Scientist: What surface of Streptomyces Immunity protein 8 does this nanobody cover?

Colleague: Several strands, their neighboring loops and a bit of helix, where acidic side chains surround hydrophobic ones. The structures and the gains or losses in binding are all computed, with no measurement to confirm them.

Scientist: I'll number each chain sequentially, without an antibody scheme.

Target: MILPLTHERAELVEVVRIGDPAGQLGSRGLSGEVVEVWVEDEAREALGLAAELPDSAKYRCFLPGWGIRAYDIDDPGPDPLFEVAFCFQCNGARIWGRDVPEELRRQDFDAQSPAGRELLRRFRACVAS

Starting design: QVQLVESGGGLVQPGGSLRLSCAASGFKFKQYIMNWYRQVPGQGLEWVTSILGPNLINYADSVKGRFTVSRDNPKSTVSLQMNSLKPEDTGVYYCMAWRFPYPDDYHWGQGTQVTVSS

Predicted starting complex, target first:
């Protein structure tokens, strides 16, 4: 999966649980509950896993359960560098952000890849008690 | 209920050291930037330091090299080691938690007095 170049400046990643997956169709941004924050090495590793996601055949659905917002905490504005919604059931992702190129905004990924399984494990660990 | 409780303040001579602690409860501590501010007599509220992670730390120029901030997420505490204290460091020190970048998601402590007097 190709991330925006701004991902190299990300120091904080919000982990978002998407409670209304169908509501993300036609959305102009990621919505849901922030369930965790990843910083420094944890943020870098998660973005690294996302960048390592292999391309895959897309299913026709988009029902994302998880997302991230990536931030540069030295940026004075409230906006993230970018946001991603991941559909692990549908092998699809959407990316939002003011500087995100059009060609990156809709991508497919192999959710069953080693990187896909690990990223989903990390997402699920944020809500496991 | 959200609480931030500062401790470790006191009276110390110039050149001395103090360690402040801030105990947090009632919110997801790891998600917050932790800050120290001070109210210096005759001056406004002054930012001292901020910490999000071990390599995400900033200091005011007036305290660089003398003060060290640290946090312990499992214990929900932030600490401020203050060395080489000067009379101008006298004031009330406040712990503040802020969930970046949400401007209204913050919590203040009640403060602890630090007095540096010869």
């Amino acid at each position: 999966m190709i991330l925006p170049l701004t991902h190299e400046r990300a120091e904080l990643v919000e982990v978002v649980r998407i409670g209304d997956p169908a509501g993300q169709l036609g959305s102009r941004g990621l919505s849901g509950e922030v369930v965790e924050v990843w910083v420094e090495d944890e943020a870098r590793e998660a973005l690294g896993l996302a960048a390592e996601l292999p391309d895959s055949a897309k299913y026709r659905c988009f029902l994302p359960g998880w997302g991230i917002r990536a931030y540069d905490i030295d940026d004075p504005g409230p906006d993230p560098l970018f946001e991603v919604a991941f559909c692990f059931q549908c092998n699809g992702a959407r990316i939002w952000g003011r500087d995100v190129p059009e060609e990156l905004r809709r991508q497919d990924f192999d959710a069953q890849s080693p990187a896909g399984r690990e990223l989903l494990r990390r997402f699920r660990a944020c809500v496991a008690s | 209920q959200v609480q931030l409780v500062e401790s470790g303040g006191g009276l110390v001579q110039p050149g001395g050291s103090l360690r402040l602690s801030c105990a947090a409860s009632g919110f997801k501590f790891k998600q917050y930037i932790m800050n120290w501010y001070r109210q210096v007599p005759g001056q406004g509220l002054e930012w001292v330091t901020s910490i999000l992670g071990p390599n995400l730390i900033n200091y005011a120029d007036s305290v660089k090299g003398r003060f060290t901030v640290s946090r312990d997420n499992p214990k929900s505490t932030v600490s401020l080691q203050m060395n080489s204290l000067k009379p101008e460091d006298t004031g009330v020190y406040y712990c503040m938690a802020w969930r970046f970048p949400y401007p209204d998601d913050y919590h203040w402590g009640q403060g602890t007095q630090v007095t540096v007097s010869s």

The first mutant is L56H+Y102A. In CDR2, Leu56 rests against target Glu11, Glu40 and Ile73; in CDR3, Tyr102 packs against and hydrogen-bonds to target Glu14. Is it a stronger or weaker binder?

Colleague: Much weaker, by prediction, with no reliable placement on the target. Alanine cannot replace tyrosine's ring or hydroxyl, but either edit could be responsible.

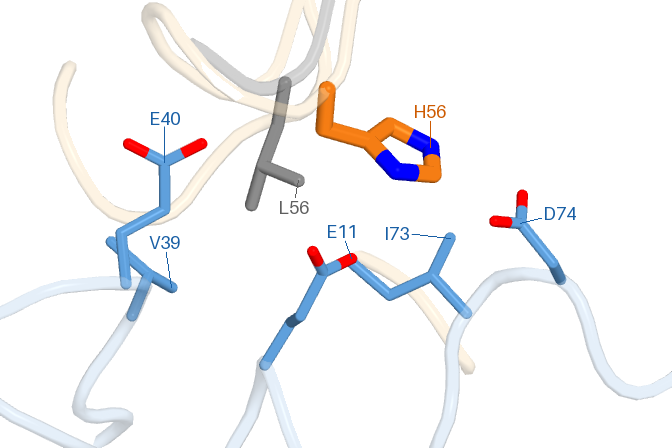
L56H near target Glu11, Glu40 and Ile73, with the old side chain gray, the new one orange and target residues blue. In every panel, a dashed line is a polar contact in that particular model; some don't hold up in repeat predictions, and the text doesn't count them.

Scientist: F100Y+Y102N changes the same tyrosine, plus CDR3's Phe100, which lies against target Tyr71 and Ile73. Does it bind more tightly?

Colleague: No, far less tightly, the prediction says. Its position is again uncertain, and the shared loss of Tyr102 is a suspect.

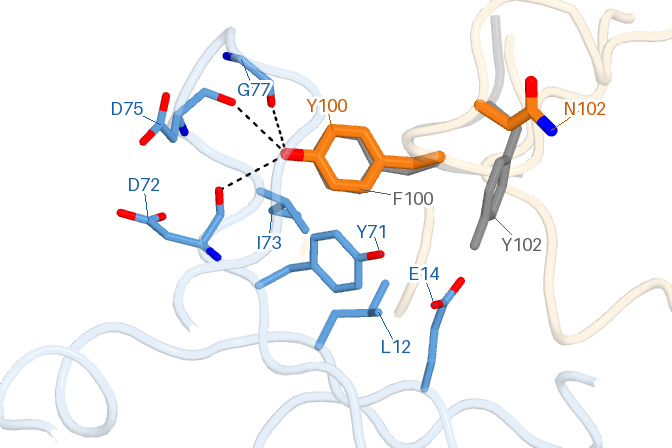
F100Y+Y102N near target Glu14, Tyr71 and Ile73.

Scientist: L52F+F100P replaces that phenylalanine and CDR2's Leu52, which touches target Val39 and Ile73. What is the expected affinity change?

Colleague: A large predicted decrease, without a dependable pose. Phe52 may crowd the hydrophobic patch, or Pro100 may distort the loop.

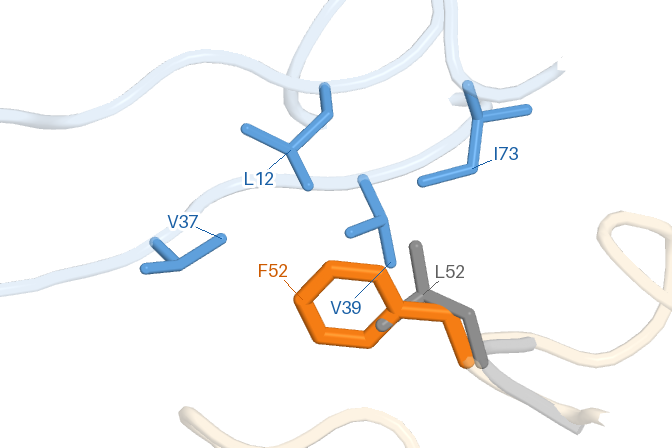
L52F near target Val39 and Ile73.

Scientist: Take Q31W+P54A+F100Y. CDR1's Gln31 touches target Val37, CDR2's Pro54 grazes target Glu40, and Phe100 covers target Tyr71 and Ile73. Is this a downgrade?

Colleague: No, a predicted upgrade, and it becomes the working design. Trp31 spreads along the target strand from Val34 to Val37 and hydrogen-bonds to Glu36, which also gains a salt bridge from binder Lys30. Ala54 makes a backbone hydrogen bond to target Glu40, and Tyr100 bonds to target Asp72's backbone. Any of these could contribute.

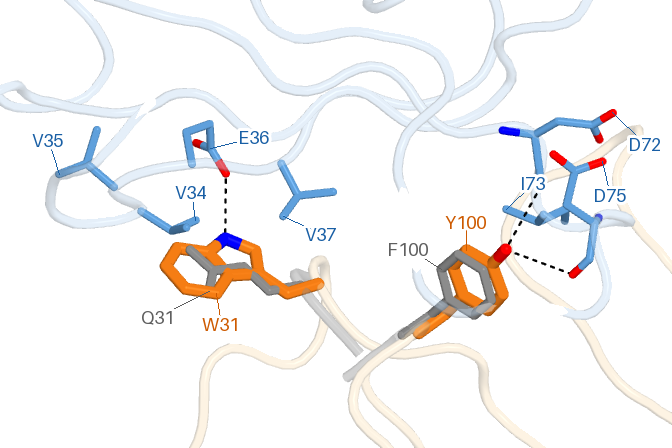
Q31W and F100Y near target Val34 to Val37, Asp72 and Ile73.

Scientist: W31F+A54P alters the tryptophan on that strand and the alanine bonded to target Glu40. Is it an improvement on the working design?

Colleague: No, a big step backward in the prediction. Phe31 keeps the packing, but the hydrogen bonds at both positions disappear. Phenylalanine lacks the indole NH and proline lacks a backbone NH, which plausibly explains the drop.

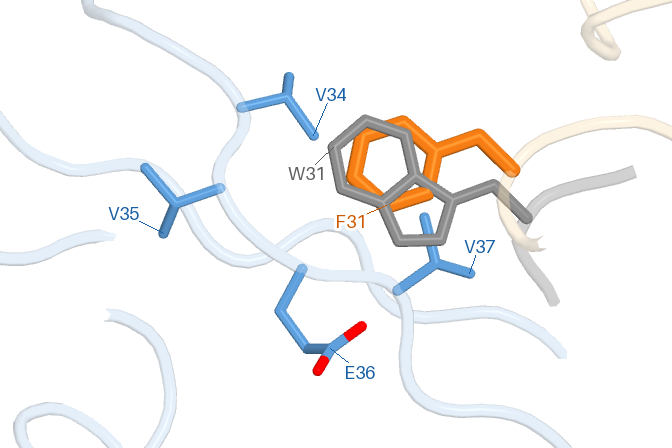
W31F beside target Val34 to Val37.

Scientist: A54E changes only the alanine whose backbone bonds to target Glu40. Should I prioritize it?

Colleague: No particular reason; predicted binding is about unchanged, so Ala54 stays. Glu54 keeps the bond, suggesting the backbone matters more here than the side chain.

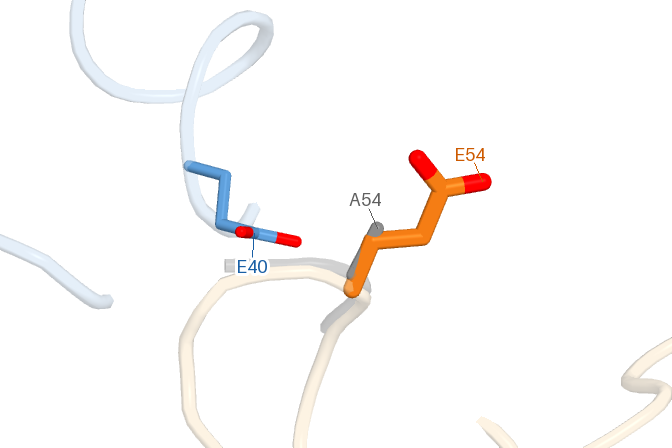
A54E beside target Glu40.

Scientist: In N55H+Y100F, CDR2's Asn55 starts with a backbone bond to target Glu40, while Tyr100 touches target Tyr71 and Ile73 and bonds to Asp72. Stronger or weaker?

Colleague: Predicted stronger, so both edits carry forward. His55 keeps the backbone bond, and binder Leu56 adds another to Glu40. Phe100 keeps the packing without the Asp72 bond. The CDR2 loop may sit better, though neither edit is isolated.

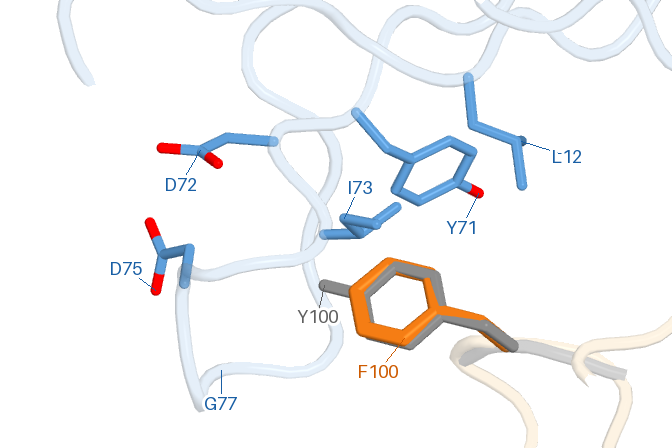
Y100F near target Tyr71, Asp72 and Ile73.

Scientist: Y102N alone replaces the tyrosine that packs against and bonds to target Glu14. Does it bind more tightly?

Colleague: No, less tightly in the model. Asn102 finds no lasting contact and is probably too short to do the tyrosine's job.

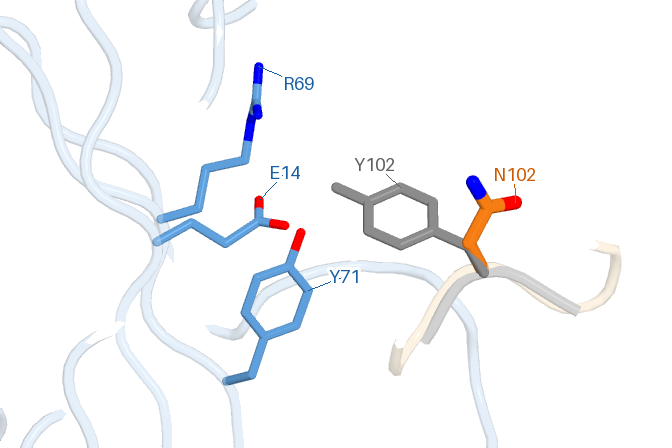
Y102N near target Glu14, Arg69 and Tyr71.

Scientist: G53R+A54L changes CDR2's Gly53, which only brushes target Glu40, and Ala54, which bonds to it. What happens to affinity?

Colleague: A steep decrease is predicted. Arg53 packs against target Val39 and Glu40, but Leu54 loses the backbone bond. Binder Lys30 also loses its salt bridge to target Glu42, and binder Leu52 leaves target Ile73. The added bulk may displace the loop.

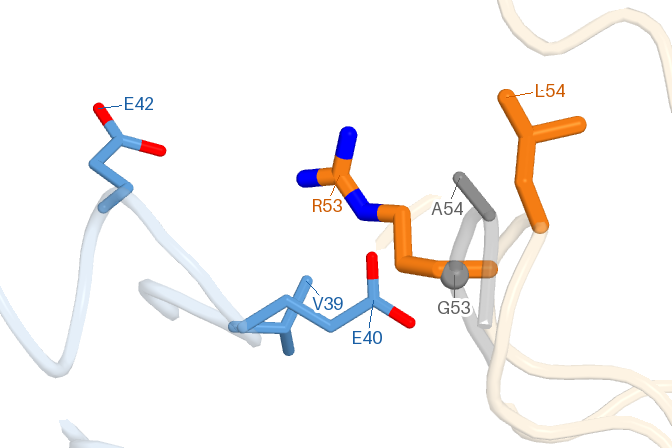
G53R+A54L near target Val39, Glu40 and Glu42.

Scientist: Consider W31F+H55R+F100H. Trp31 covers target Val34 to Val37, His55 bonds to target Glu40, and Phe100 meets target Tyr71 and Ile73. A downgrade?

Colleague: Yes, a predicted downgrade. Arg55 adds a salt bridge to target Asp41 and His100 keeps the packing, but Phe31 touches only target Glu36 and Val37, without a hydrogen bond. Binder Leu52 gains target Leu12, while binder Leu56 loses Ile73. Reduced coverage of the strand may outweigh the gains.

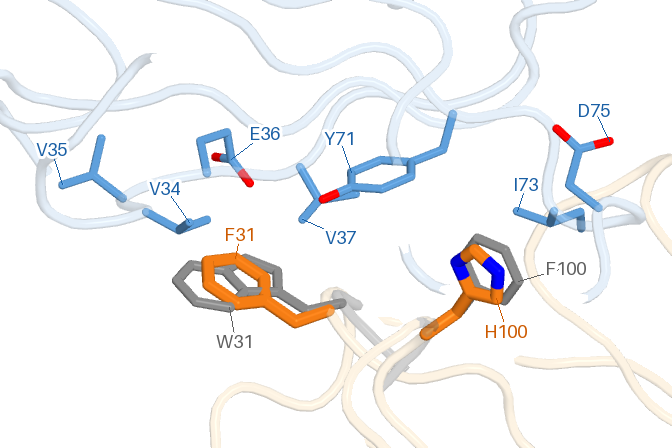
W31F and F100H near target Val34 to Val37, Tyr71 and Ile73.

Scientist: L56W replaces the leucine that touches target Glu11, Glu40 and Ile73 and bonds to Glu40 through the backbone. An improvement?

Colleague: Yes, a predicted improvement, making this the working design. Trp56 keeps the backbone bond and the packing on Glu11 and Ile73, and adds a hydrogen bond to target Asp74. Binder Ile33 now reaches Ile73, and binder His55 packs against Glu40. A broad ring with an NH donor seems suited to this border between hydrophobic and acidic residues.

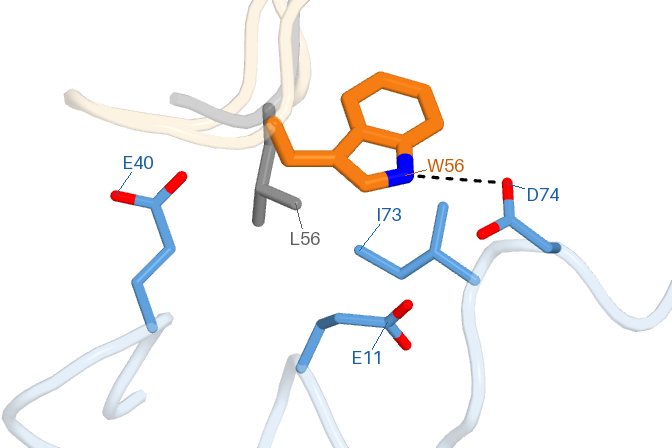
L56W among target Glu11, Glu40, Ile73 and Asp74.

Scientist: L52T+Y102V replaces Leu52, now against target Glu11, Val39 and Ile73, and Tyr102, on target Glu14. Should I prioritize it?

Colleague: No, deprioritize it; predicted binding falls sharply, and no trustworthy pose emerges. Both replacements are shorter and may leave gaps.

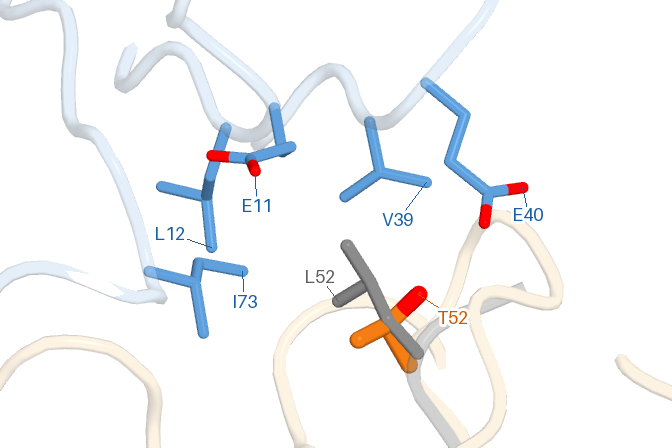
L52T, overlaid on the working design's pose, near target Glu11, Val39 and Ile73.

Scientist: H55R+F100Y changes the histidine on target Glu40 and the phenylalanine on target Tyr71 and Ile73. Stronger or weaker?

Colleague: Neither; it is predicted about on par, so the working design stands. Both positions keep their contacts, and Tyr100 adds bonds to the backbone of target Asp72 and Gly77. Arg55 forms a salt bridge with target Asp41 but approaches target Arg44, whose like charge may offset the gain.

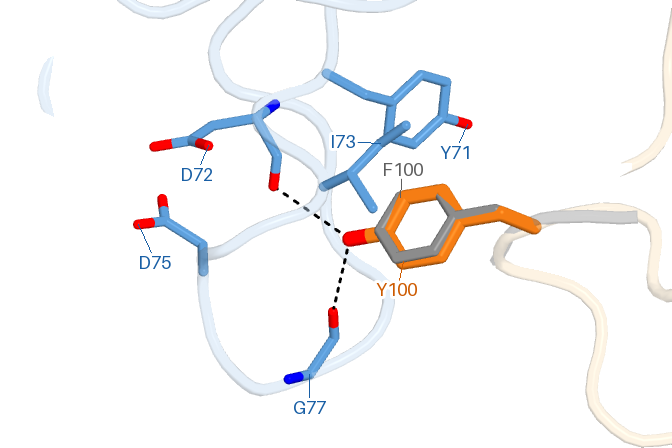
F100Y near target Tyr71, Asp72, Ile73 and Gly77.

Scientist: H55T+F100Q+Y102R changes those same residues, on target Glu40, Tyr71 and Ile73, plus the tyrosine on target Glu14. Does it bind more tightly?

Colleague: No, it is predicted to bind far less tightly. Thr55 and binder Gly53 add bonds to Glu40, but Gln100 loses Tyr71 and binder Pro101 loses target Pro78. Arg102 pairs with Glu14 while nearing the positive target Arg69. The polar gains apparently cannot replace two aromatic rings.

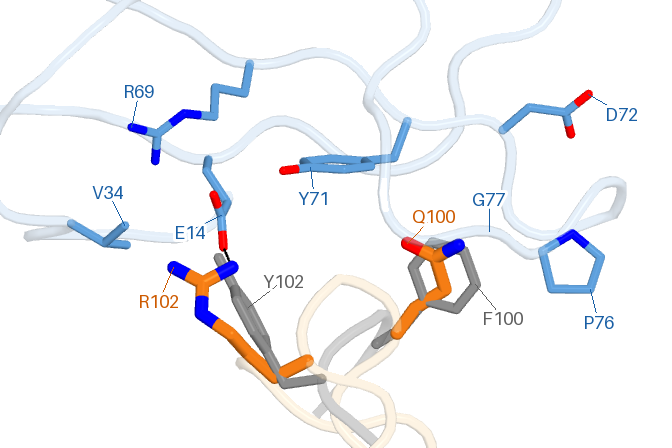
F100Q and Y102R near target Glu14, Arg69 and Tyr71.

Scientist: G53A+R99K changes the glycine skimming target Glu40 and CDR3's Arg99, salt-bridged to target Glu14. What affinity change is expected?

Colleague: A large predicted decrease. Ala53 packs against Glu40, but Lys99 hardly reaches Glu14 or target Val34. Lysine may lack arginine's reach and geometry, or the loop may need glycine's flexibility.

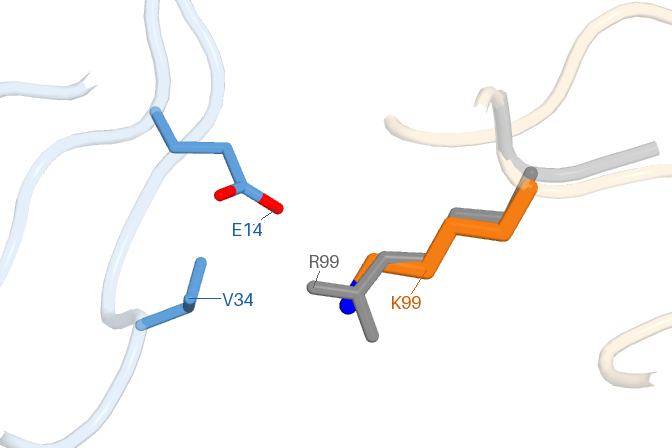
R99K near target Glu14 and Val34.

Scientist: In F100K+P101W, Phe100 starts against target Tyr71 and Ile73, and CDR3's Pro101 against target Tyr71 and Pro78. Is it a downgrade?

Colleague: Yes, the prediction makes it a downgrade. Lys100 trades packing for bonds to the backbone of target Ile73 and Asp75, while Trp101 adds contacts with target Leu12 and Ile73. Losing the aromatic ring at 100 or proline's rigidity may cost more than these supply.

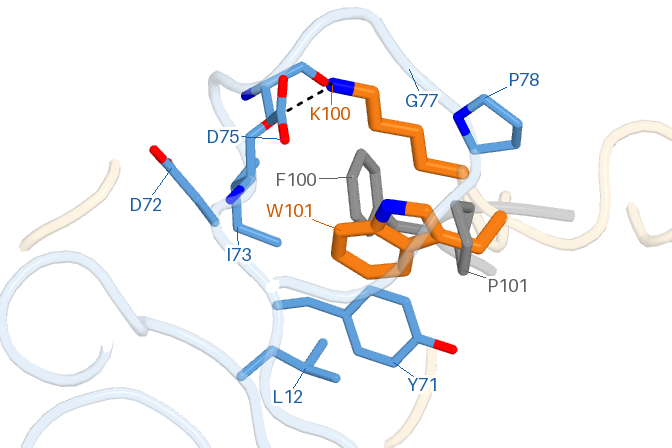
F100K+P101W near target Tyr71, Ile73, Asp75 and Pro78.

Scientist: Which design comes out best overall?

Colleague: The one carrying Q31W+P54A+N55H+L56W. It is predicted to bind far better than the start, with a confidently modelled interface.

Final design: QVQLVESGGGLVQPGGSLRLSCAASGFKFKWYIMNWYRQVPGQGLEWVTSILGAHWINYADSVKGRFTVSRDNPKSTVSLQMNSLKPEDTGVYYCMAWRFPYPDDYHWGQGTQVTVSS

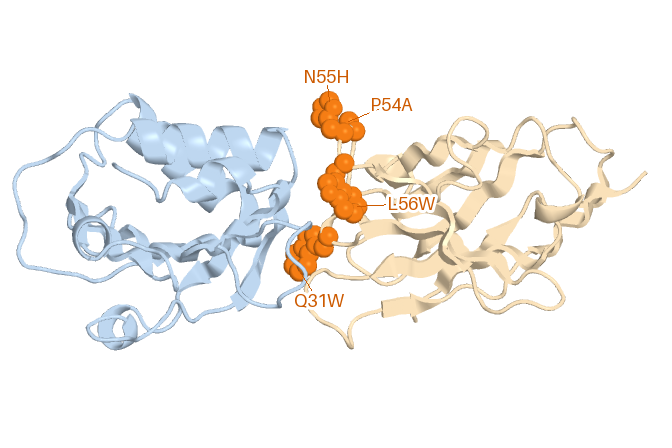
The final complex, with the target pale blue, the binder pale orange and side chains that differ from the start as orange spheres.

Scientist: So what does this target want from a binder?

Colleague: The predictions favor hydrophobic packing edged with partners for its acidic residues. Tryptophans at binder positions 31 and 56 supply both, bonding to target Glu36 and Asp74. Binder Ile33, Leu52, Phe100 and Pro101 cover the patch formed by target Val39, Tyr71, Ile73 and Pro78, with tyrosine apparently tolerable at 100. Binder positions 54 to 56 hold target Glu40 through backbone bonds, with alanine or glutamate at 54 and histidine favored at 55. Binder Lys30 pairs with target Glu36 and Glu42, while binder Arg99 and Tyr102 hold target Glu14.

The predictions argue against shortening Tyr102. With less certainty, since these edits come in combinations, they also argue against replacing Trp31, Leu52, Gly53 or Arg99, putting proline or leucine at 54, and giving up the aromatic ring at 100.